# Editing a nanobody against a PqqD family protein

The target was a PqqD family protein from an Ignavibacteria bacterium.

Target sequence: MIKSIFKKLSKQKTRIQNQVNLYDLIPQRNFEYEINKENLVNILVPKFSNKFLVQNLLPRLKAPYIKIKLDEIGSAVWLEIDGQKNVGEIARQLEERFGERIQPIEERLAKFFAQLNSNKFITFKKKE

Starting nanobody, numbered sequentially along the chain: QVQLQESGGGLVQAGGSLRLSCAGSGRTFSSYDVAWFRQAPGKEREFVSSIFPNLPIVVYRDSVKGRFTIARDNAANAVYLQMNSLKPEDTAVYYCAASLPNSTYSYWGQGTQVTVSS

In silico complex, binder last:
């Protein structure tokens, strides 16, 4: 019975078998960035996604990008994203650099990487 | 706006297992970031594990990795923490916390006591 199968599938559906630990994922930047006057990262998000508008309009604009400013710790996290290190390796380097200032690191990095991903500022890839 | 109720705590011998449940209110609970925290007497509250909506991503503190498993059941409007190979140092009040994406954890349960005897 189709309804019976659907009910069994919903009962058996847990998130466990599809889960990956954040610390095993390799983040990759989706946008360019600059270092601002305060020595912090600004992520450069183009105002337009249409390629024609980017090529023909963006060079004429006074401010062609939306600049997303990161704080000191966020800037350090962003700069460690190289498409090769996983989040765990990044966390270890940041903990060495900042000590108690980045604690509790597990919670803070979880929220920050989730935020970066939900805003499409990064993607995650699996290690090859 | 969201109310959380923990259950499943109790007394267990070292090496044993417990499964904690966090029941959430409201239809939008499936869209919340959910985390488990714990606090032992005289210690600061510490992060244990978290699970995110719409992503197959989970987080564990190092000391529980491999022993604890977090899972979400949206049909039951609940999040679970399976705790295996329990140690006396896992003794604490365990709290479920929730937030909308891009927010700090602002919804908290009352806590459930977990006591692991040696």
């Amino acid at each position: 019975m189709i309804k019976s199968i659907f009910k069994k599938l919903s009962k058996q559906k847990t998130r466990i078998q599809n889960q990956v630990n954040l610390y095993d994922l390799i983040p990759q930047r989706n946008f360019e960035y600059e270092i601002n006057k305060e020595n912090l990262v600004n992520i450069l998000v183009p105002k337009f996604s249409n390629k024609f508008l980017v090529q023909n309009l963006l060079p004429r604009l006074k401010a062609p990008y939306i600049k997303i400013k990161l704080d000191e710790i966020g800037s350090a996290v962003w700069l460690e994203i190289d498409g090769q290190k996983n989040v765990g390796e990044i966390a270890r380097q940041l903990e060495e650099r900042f000590g108690e200032r980045i604690q509790p690191i597990e919670e803070r990095l979880a929220k920050f990487f989730a935020q970066l991903n939900s805003n499409k500022f990064i993607t995650f890839k699996k290690k090859e | 706006q969201v109310q959380l109720q923990e259950s499943g705590g109790g007394l267990v011998q070292a090496g044993g297992s417990l499964r904690l449940s966090c029941a959430g209110s409201g239809r939008t609970f499936s869209s919340y970031d959910v985390a488990w925290f714990r606090q032992a007497p005289g210690k600061e509250r510490e992060f244990v594990s978290s699970i995110f909506p719409n992503l197959p991503i989970v987080v564990y503190r190092d000391s529980v990795k491999g022993r604890f498993t977090i899972a979400r059941d949206n049909a039951a409007n609940a999040v679970y923490l399976q705790m295996n190979s329990l140690k006396p140092e896992d003794t604490a009040v365990y709290y479920c916390a929730a937030s909308l994406p891009n927010s700090t954890y602002s919804y908290w349960g009352q806590g459930t006591q977990v006591t692991v005897s040696s």

All structures and outcomes described here were computed, and none was measured in an experiment.

## D to E at position 33, P to Y at position 56

In the starting binder, D33 in CDR1 formed a salt bridge with target K111, and P56 in CDR2 made a backbone hydrogen bond with target V20. With both edited, predicted affinity decreased. Y56 kept the backbone bond, but E33 only grazed K111. Losing the salt bridge was a plausible cause, although removing the proline may also have mattered.

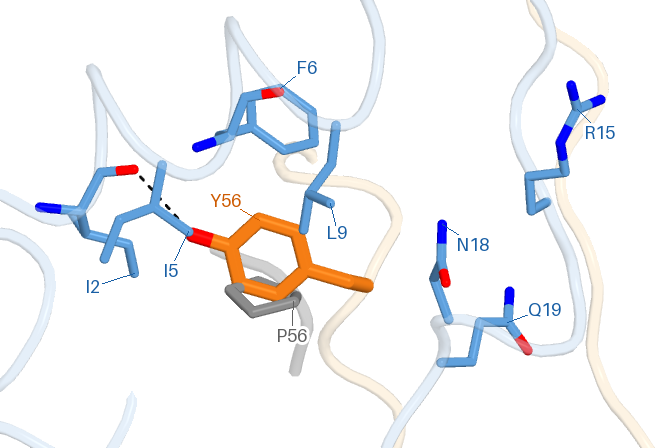
P to Y at position 56, with the old side chain gray, the new one orange and target residues, including R15, N18 and Q19, blue. Here and below, any dashes link polar atoms that lie close in one sampled model; some don't hold up in repeat predictions, and the text doesn't count them.

## I to N at position 51

The binder's I51, in CDR2, lay just within reach of target Q19. The variant was predicted to bind more weakly. N51 stayed marginal and binder L55 gained contact with target A114, but the backbone hydrogen bond from framework I70 to Q19 disappeared. A polar residue may have disturbed the packing beneath CDR2.

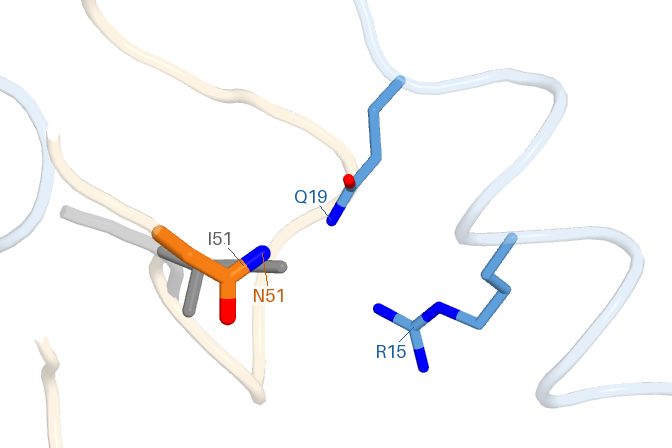
I to N at position 51, with target R15 and Q19.

## S to D at position 103

S103 in CDR3 hydrogen-bonded to target K111 through its backbone. Predicted affinity was essentially unchanged, and the starting design remained the incumbent. D103 kept the same bond, as suited a main-chain contact, and its charge added no salt bridge.

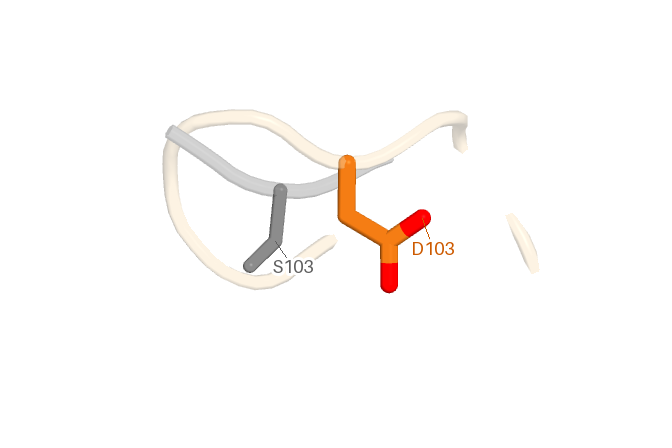
S to D at position 103, with no target residue near enough to draw.

## F to Y at position 52, S to E at position 99

F52 in CDR2 rested against target A110 and A114, while S99 in CDR3 hydrogen-bonded to target K111. The pair was computed to be strongly unfavorable. No reliable pose emerged, so there were no new contacts to interpret, and neither edit could be singled out.

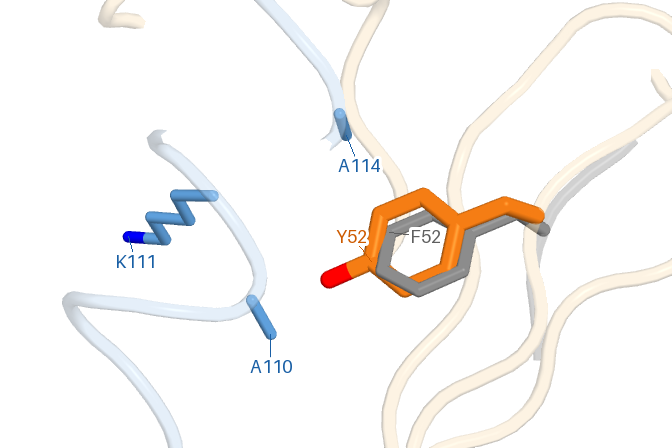
F to Y at position 52, with target A110, K111 and A114.

## S to R at position 50

The binder's small S50 only brushed target A110. Arginine was predicted to weaken binding greatly. It pressed against target K111, bringing two positive charges together, and that lysine's salt bridge with binder D33 was lost. Repulsion and crowding were the likely causes.

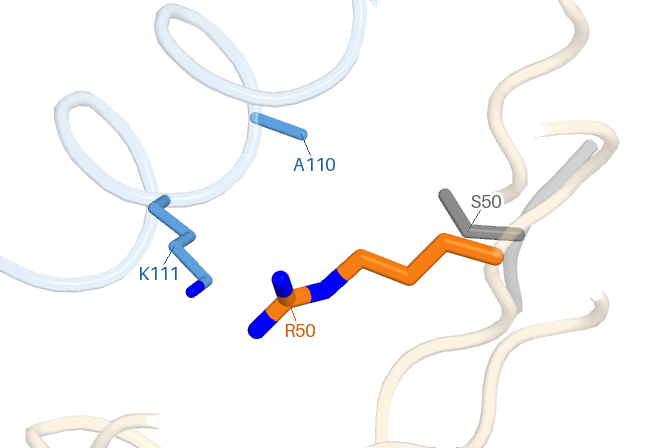
S to R at position 50, with target A110 and K111.

## N to D at position 54

N54 in CDR2 made glancing contact with target R15. Predicted affinity increased sharply, and this variant became the incumbent. D54 itself had no persistent partner. Instead, binder F52 shifted from target A110 toward L22 and F113, and binder L100 gained a backbone hydrogen bond to target K111. The benefit therefore seemed indirect, perhaps a change in loop shape that seated the ring better.

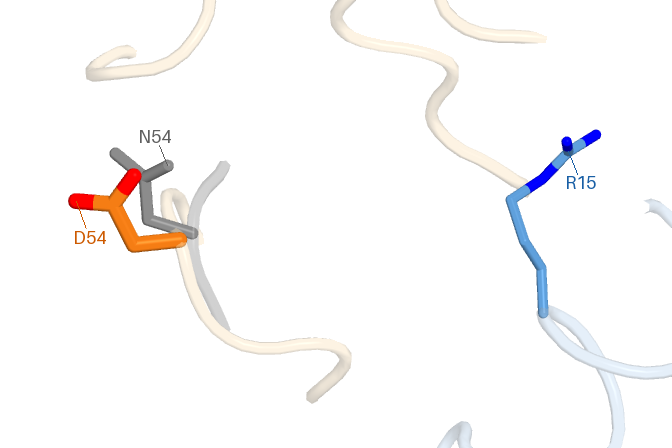
N to D at position 54, with target R15.

## F to E at position 52

The incumbent's F52 nestled among target L22, F113, A114 and F124. With glutamate there, the nanobody was predicted to bind far more weakly. E52 scarcely reached A110 and A114, and CDR3 lost several contacts, including the bond from L100 to target K111. A carboxylate was presumably a poor substitute for a ring on this hydrophobic patch.

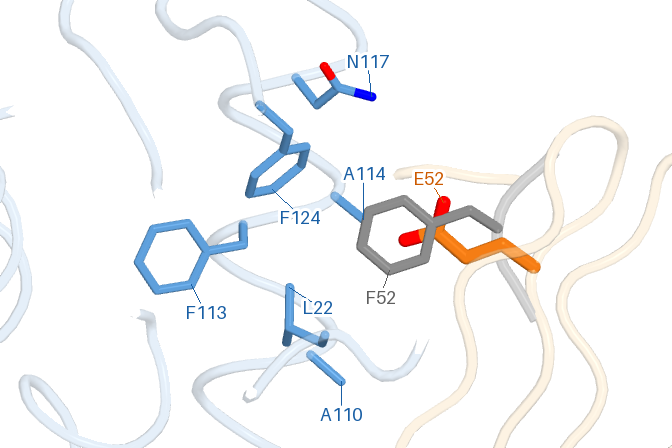
F to E at position 52, with target residues including L22, F113, A114 and F124.

## N to R at position 102, Y to F at position 105

In CDR3, N102 hydrogen-bonded to target N119, and Y105 lay against target K111. Together the edits were computed to be highly unfavorable. R102 settled against target Q115, and F105 touched E107 as well as K111, while binder F52 slipped off target L22 and F113. The lost hydrogen bond and the displaced ring may both have contributed, but the edits' effects could not be separated.

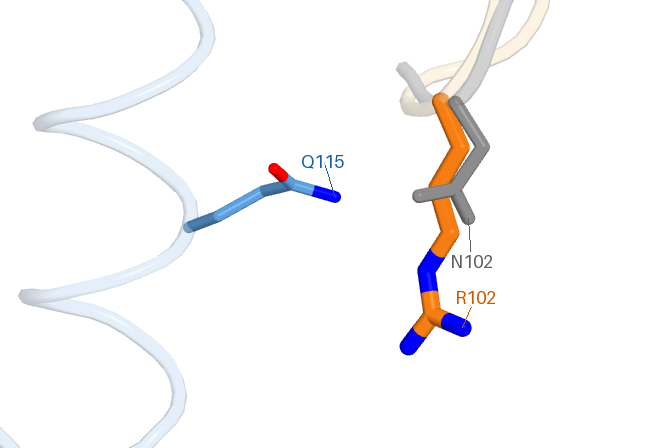
N to R at position 102, with target Q115 and the old binder overlaid on the new pose.

## P to H at position 56, Y to F at position 105

Besides its backbone bond to target V20, the incumbent's P56 leaned on N18 and Q19; its Y105 contacted target K111. Predicted affinity decreased steeply. H56 retained only the backbone bond, F105 again reached target E107, and CDR3 lost contacts with target S118 and N119. Either the missing proline ring or the missing tyrosine hydroxyl could have been responsible.

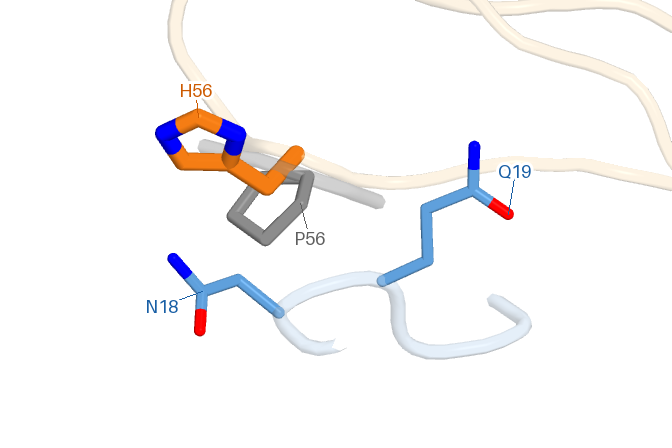
P to H at position 56, with target N18 and Q19.

## P to G at position 56

This edit removed the binder's proline ring from beside target N18 and Q19, with no accompanying change. It was predicted to weaken binding substantially. G56 still bonded to target V20, but the ring's packing was gone, and binder F52 left target L22 and F113. Proline probably supplied both a contact surface and a backbone restraint that flexible glycine could not.

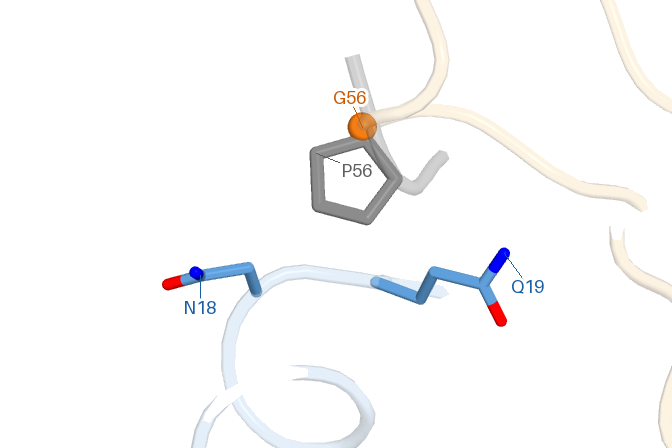
P to G at position 56, with target N18 and Q19.

## F to L at position 52

Leucine replaced the binder's aromatic ring amid target L22, F113, A114 and F124. The edit was computed to be unfavorable. Of those partners, L52 kept only A114. The penalty was milder than with glutamate, suggesting that hydrophobicity helped but that spanning the patch took the larger ring.

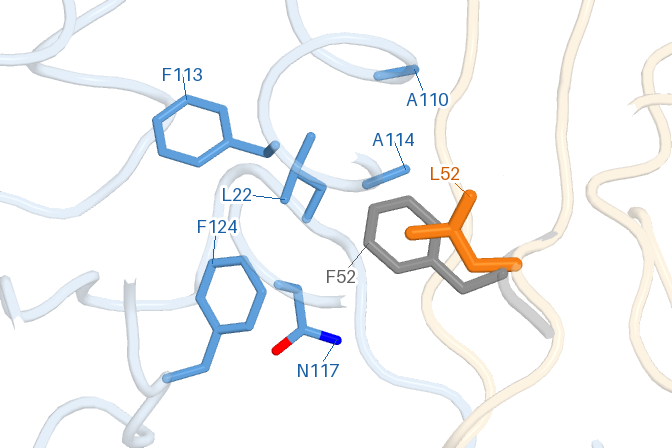
F to L at position 52, with target residues including L22, F113, A114 and F124.

## L to V at position 55, T to P at position 104

Both binder residues were peripheral: L55 in CDR2 skimmed target N117, and T104 in CDR3 skimmed target K111. The variant was predicted to bind more tightly and became the incumbent, carrying both edits forward with D54. V55 and P104 remained just as marginal, so their contacts did not explain the gain. Branched valine or cyclic proline may have steadied its loop, but neither was tested alone.

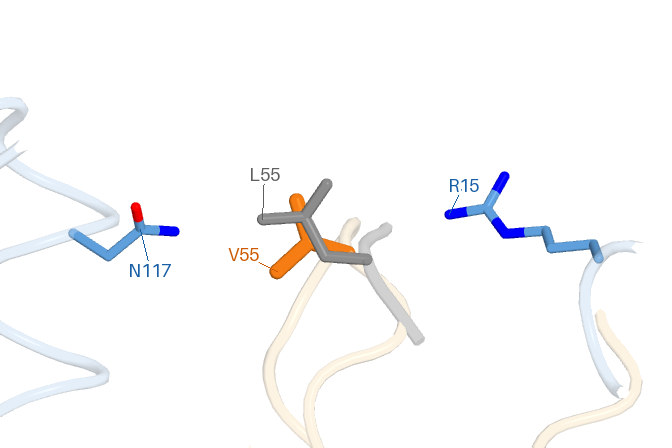
L to V at position 55, with target R15 and N117.

## S to L at position 50, F to L at position 52

The new incumbent's S50 hardly reached target A110, while its F52 contacted target L22, F113, A114, N117 and F124. A large decrease in predicted affinity followed. L50 now packed against A110, but L52 held only A114, and binder L100 and P101 lost their contacts. The added packing apparently could not make up for the missing ring.

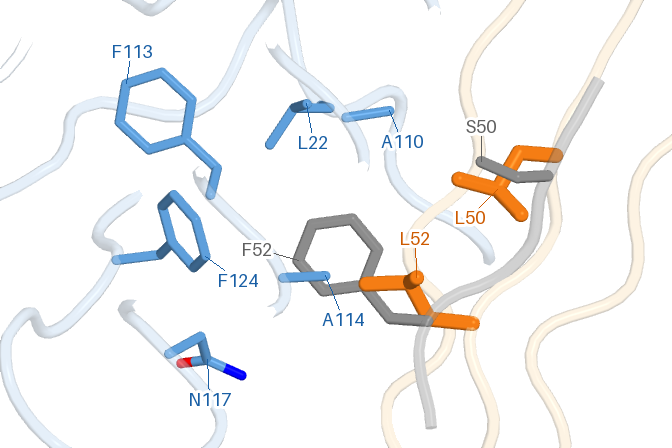
S to L at position 50 and F to L at position 52, with target residues including L22, A110, F113 and A114.

## L to Y at position 100

L100 in CDR3 used its backbone to hydrogen-bond with target K111. Tyrosine was computed to be about neutral and was not carried forward. Y100 made the same bond, which likely depended little on the side chain.

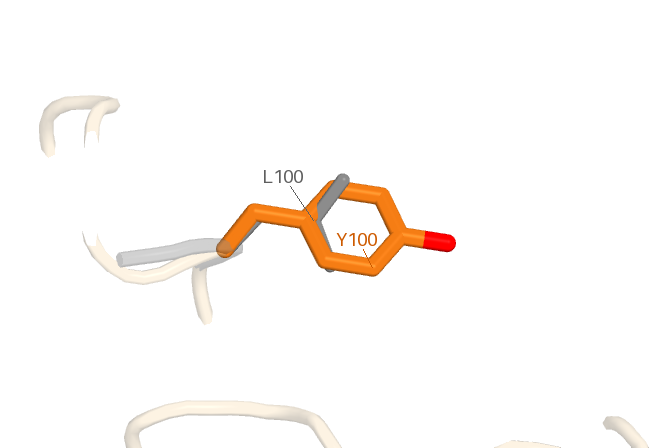
L to Y at position 100, with no target residue close enough to show.

## V to I at position 55, P to D at position 101

The binder's V55 lightly touched target N117, and its P101 sat against target S118. This variant was predicted to bind much more weakly. I55 only grazed A114 and N117, and D101 found no lasting partner. Binder F52 also lost target F124, and binder L100 lost its bond to K111. Removing the proline may have loosened CDR3, though an effect of isoleucine could not be excluded.

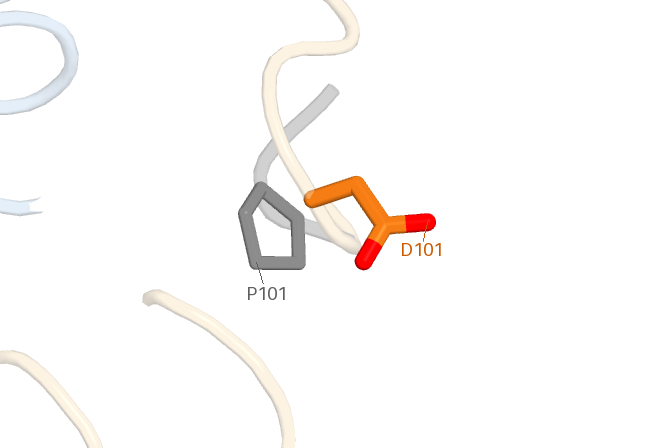
P to D at position 101, with the old binder overlaid on the new pose and no target residue near enough to draw.

## S to L at position 103

The incumbent's S103 still made its backbone hydrogen bond to target K111. Leucine left predicted affinity about where it was, and the incumbent stayed. The bond survived, as it had with aspartate, again suggesting that the main chain did the work here.

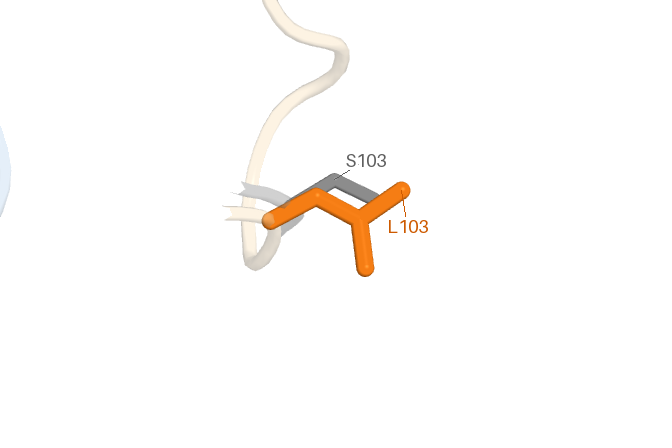
S to L at position 103, with no target residue within drawing distance.

## D to L at position 54

The binder's D54 had no stable contact with the target. Leucine was predicted to bind about equally well, so aspartate was retained. L54 likewise found no partner. This argued against negative charge as the source of the earlier gain; losing asparagine may have mattered more than what replaced it.

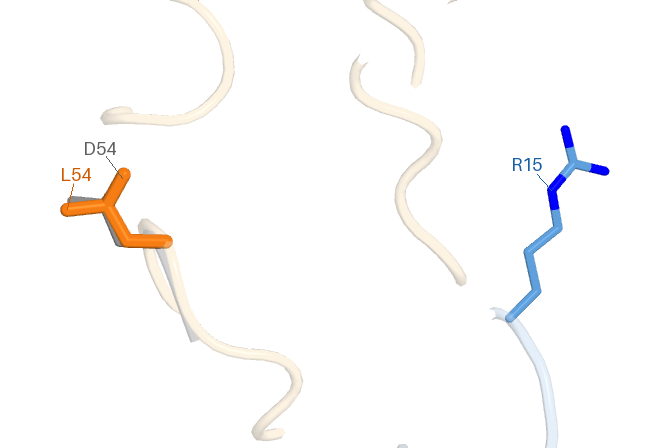
D to L at position 54, with target R15.

## The final design and what the target wanted

The best design combined N to D at position 54, L to V at position 55 and T to P at position 104. It was predicted to bind far more tightly than the start, with a confidently modelled interface.

Final sequence: QVQLQESGGGLVQAGGSLRLSCAGSGRTFSSYDVAWFRQAPGKEREFVSSIFPDVPIVVYRDSVKGRFTIARDNAANAVYLQMNSLKPEDTAVYYCAASLPNSPYSYWGQGTQVTVSS

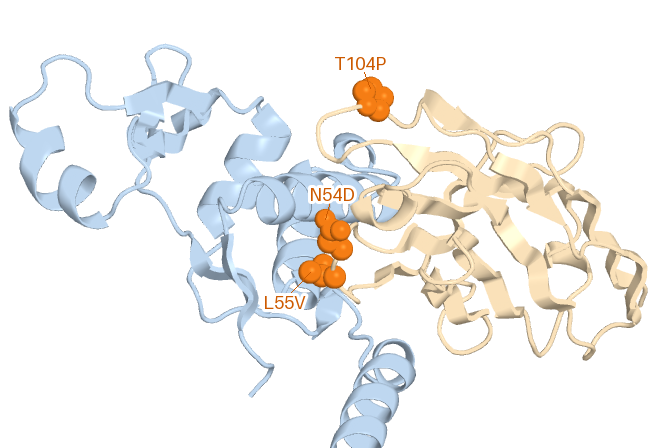
The whole final complex, with the target pale blue, the binder pale orange and side chains that differ from the start as orange spheres.

The predictions favored a hydrophobic CDR2, with phenylalanine at position 52 spanning target L22, F113, A114 and F124, and proline at 56 against target Q19. The backbones of binder P56 and V58 paired with the target around V20 and L22. Binder I57 and V59 added nonpolar packing, and framework F37 and F47 covered target E107, though residues 57 to 59 and these framework rings were never varied.

Target K111 was the polar center. It was held by a salt bridge from binder D33, a hydrogen bond from S99, the backbones of positions 100 and 103, and the ring of Y105. Nearby, binder P101 met target S118, and N102 hydrogen-bonded to target Q115 and N119.

The predictions disfavored arginine at binder position 50, asparagine at 51, a smaller or charged residue at 52 and glycine at 56. Edits at 33, 99, 101, 102 and 105 fared poorly too, but only appeared in pairs. Positions 100 and 103 tolerated the side chains tried, and the predicted gains came from loop residues at the rim of the interface, with the central side chains left intact.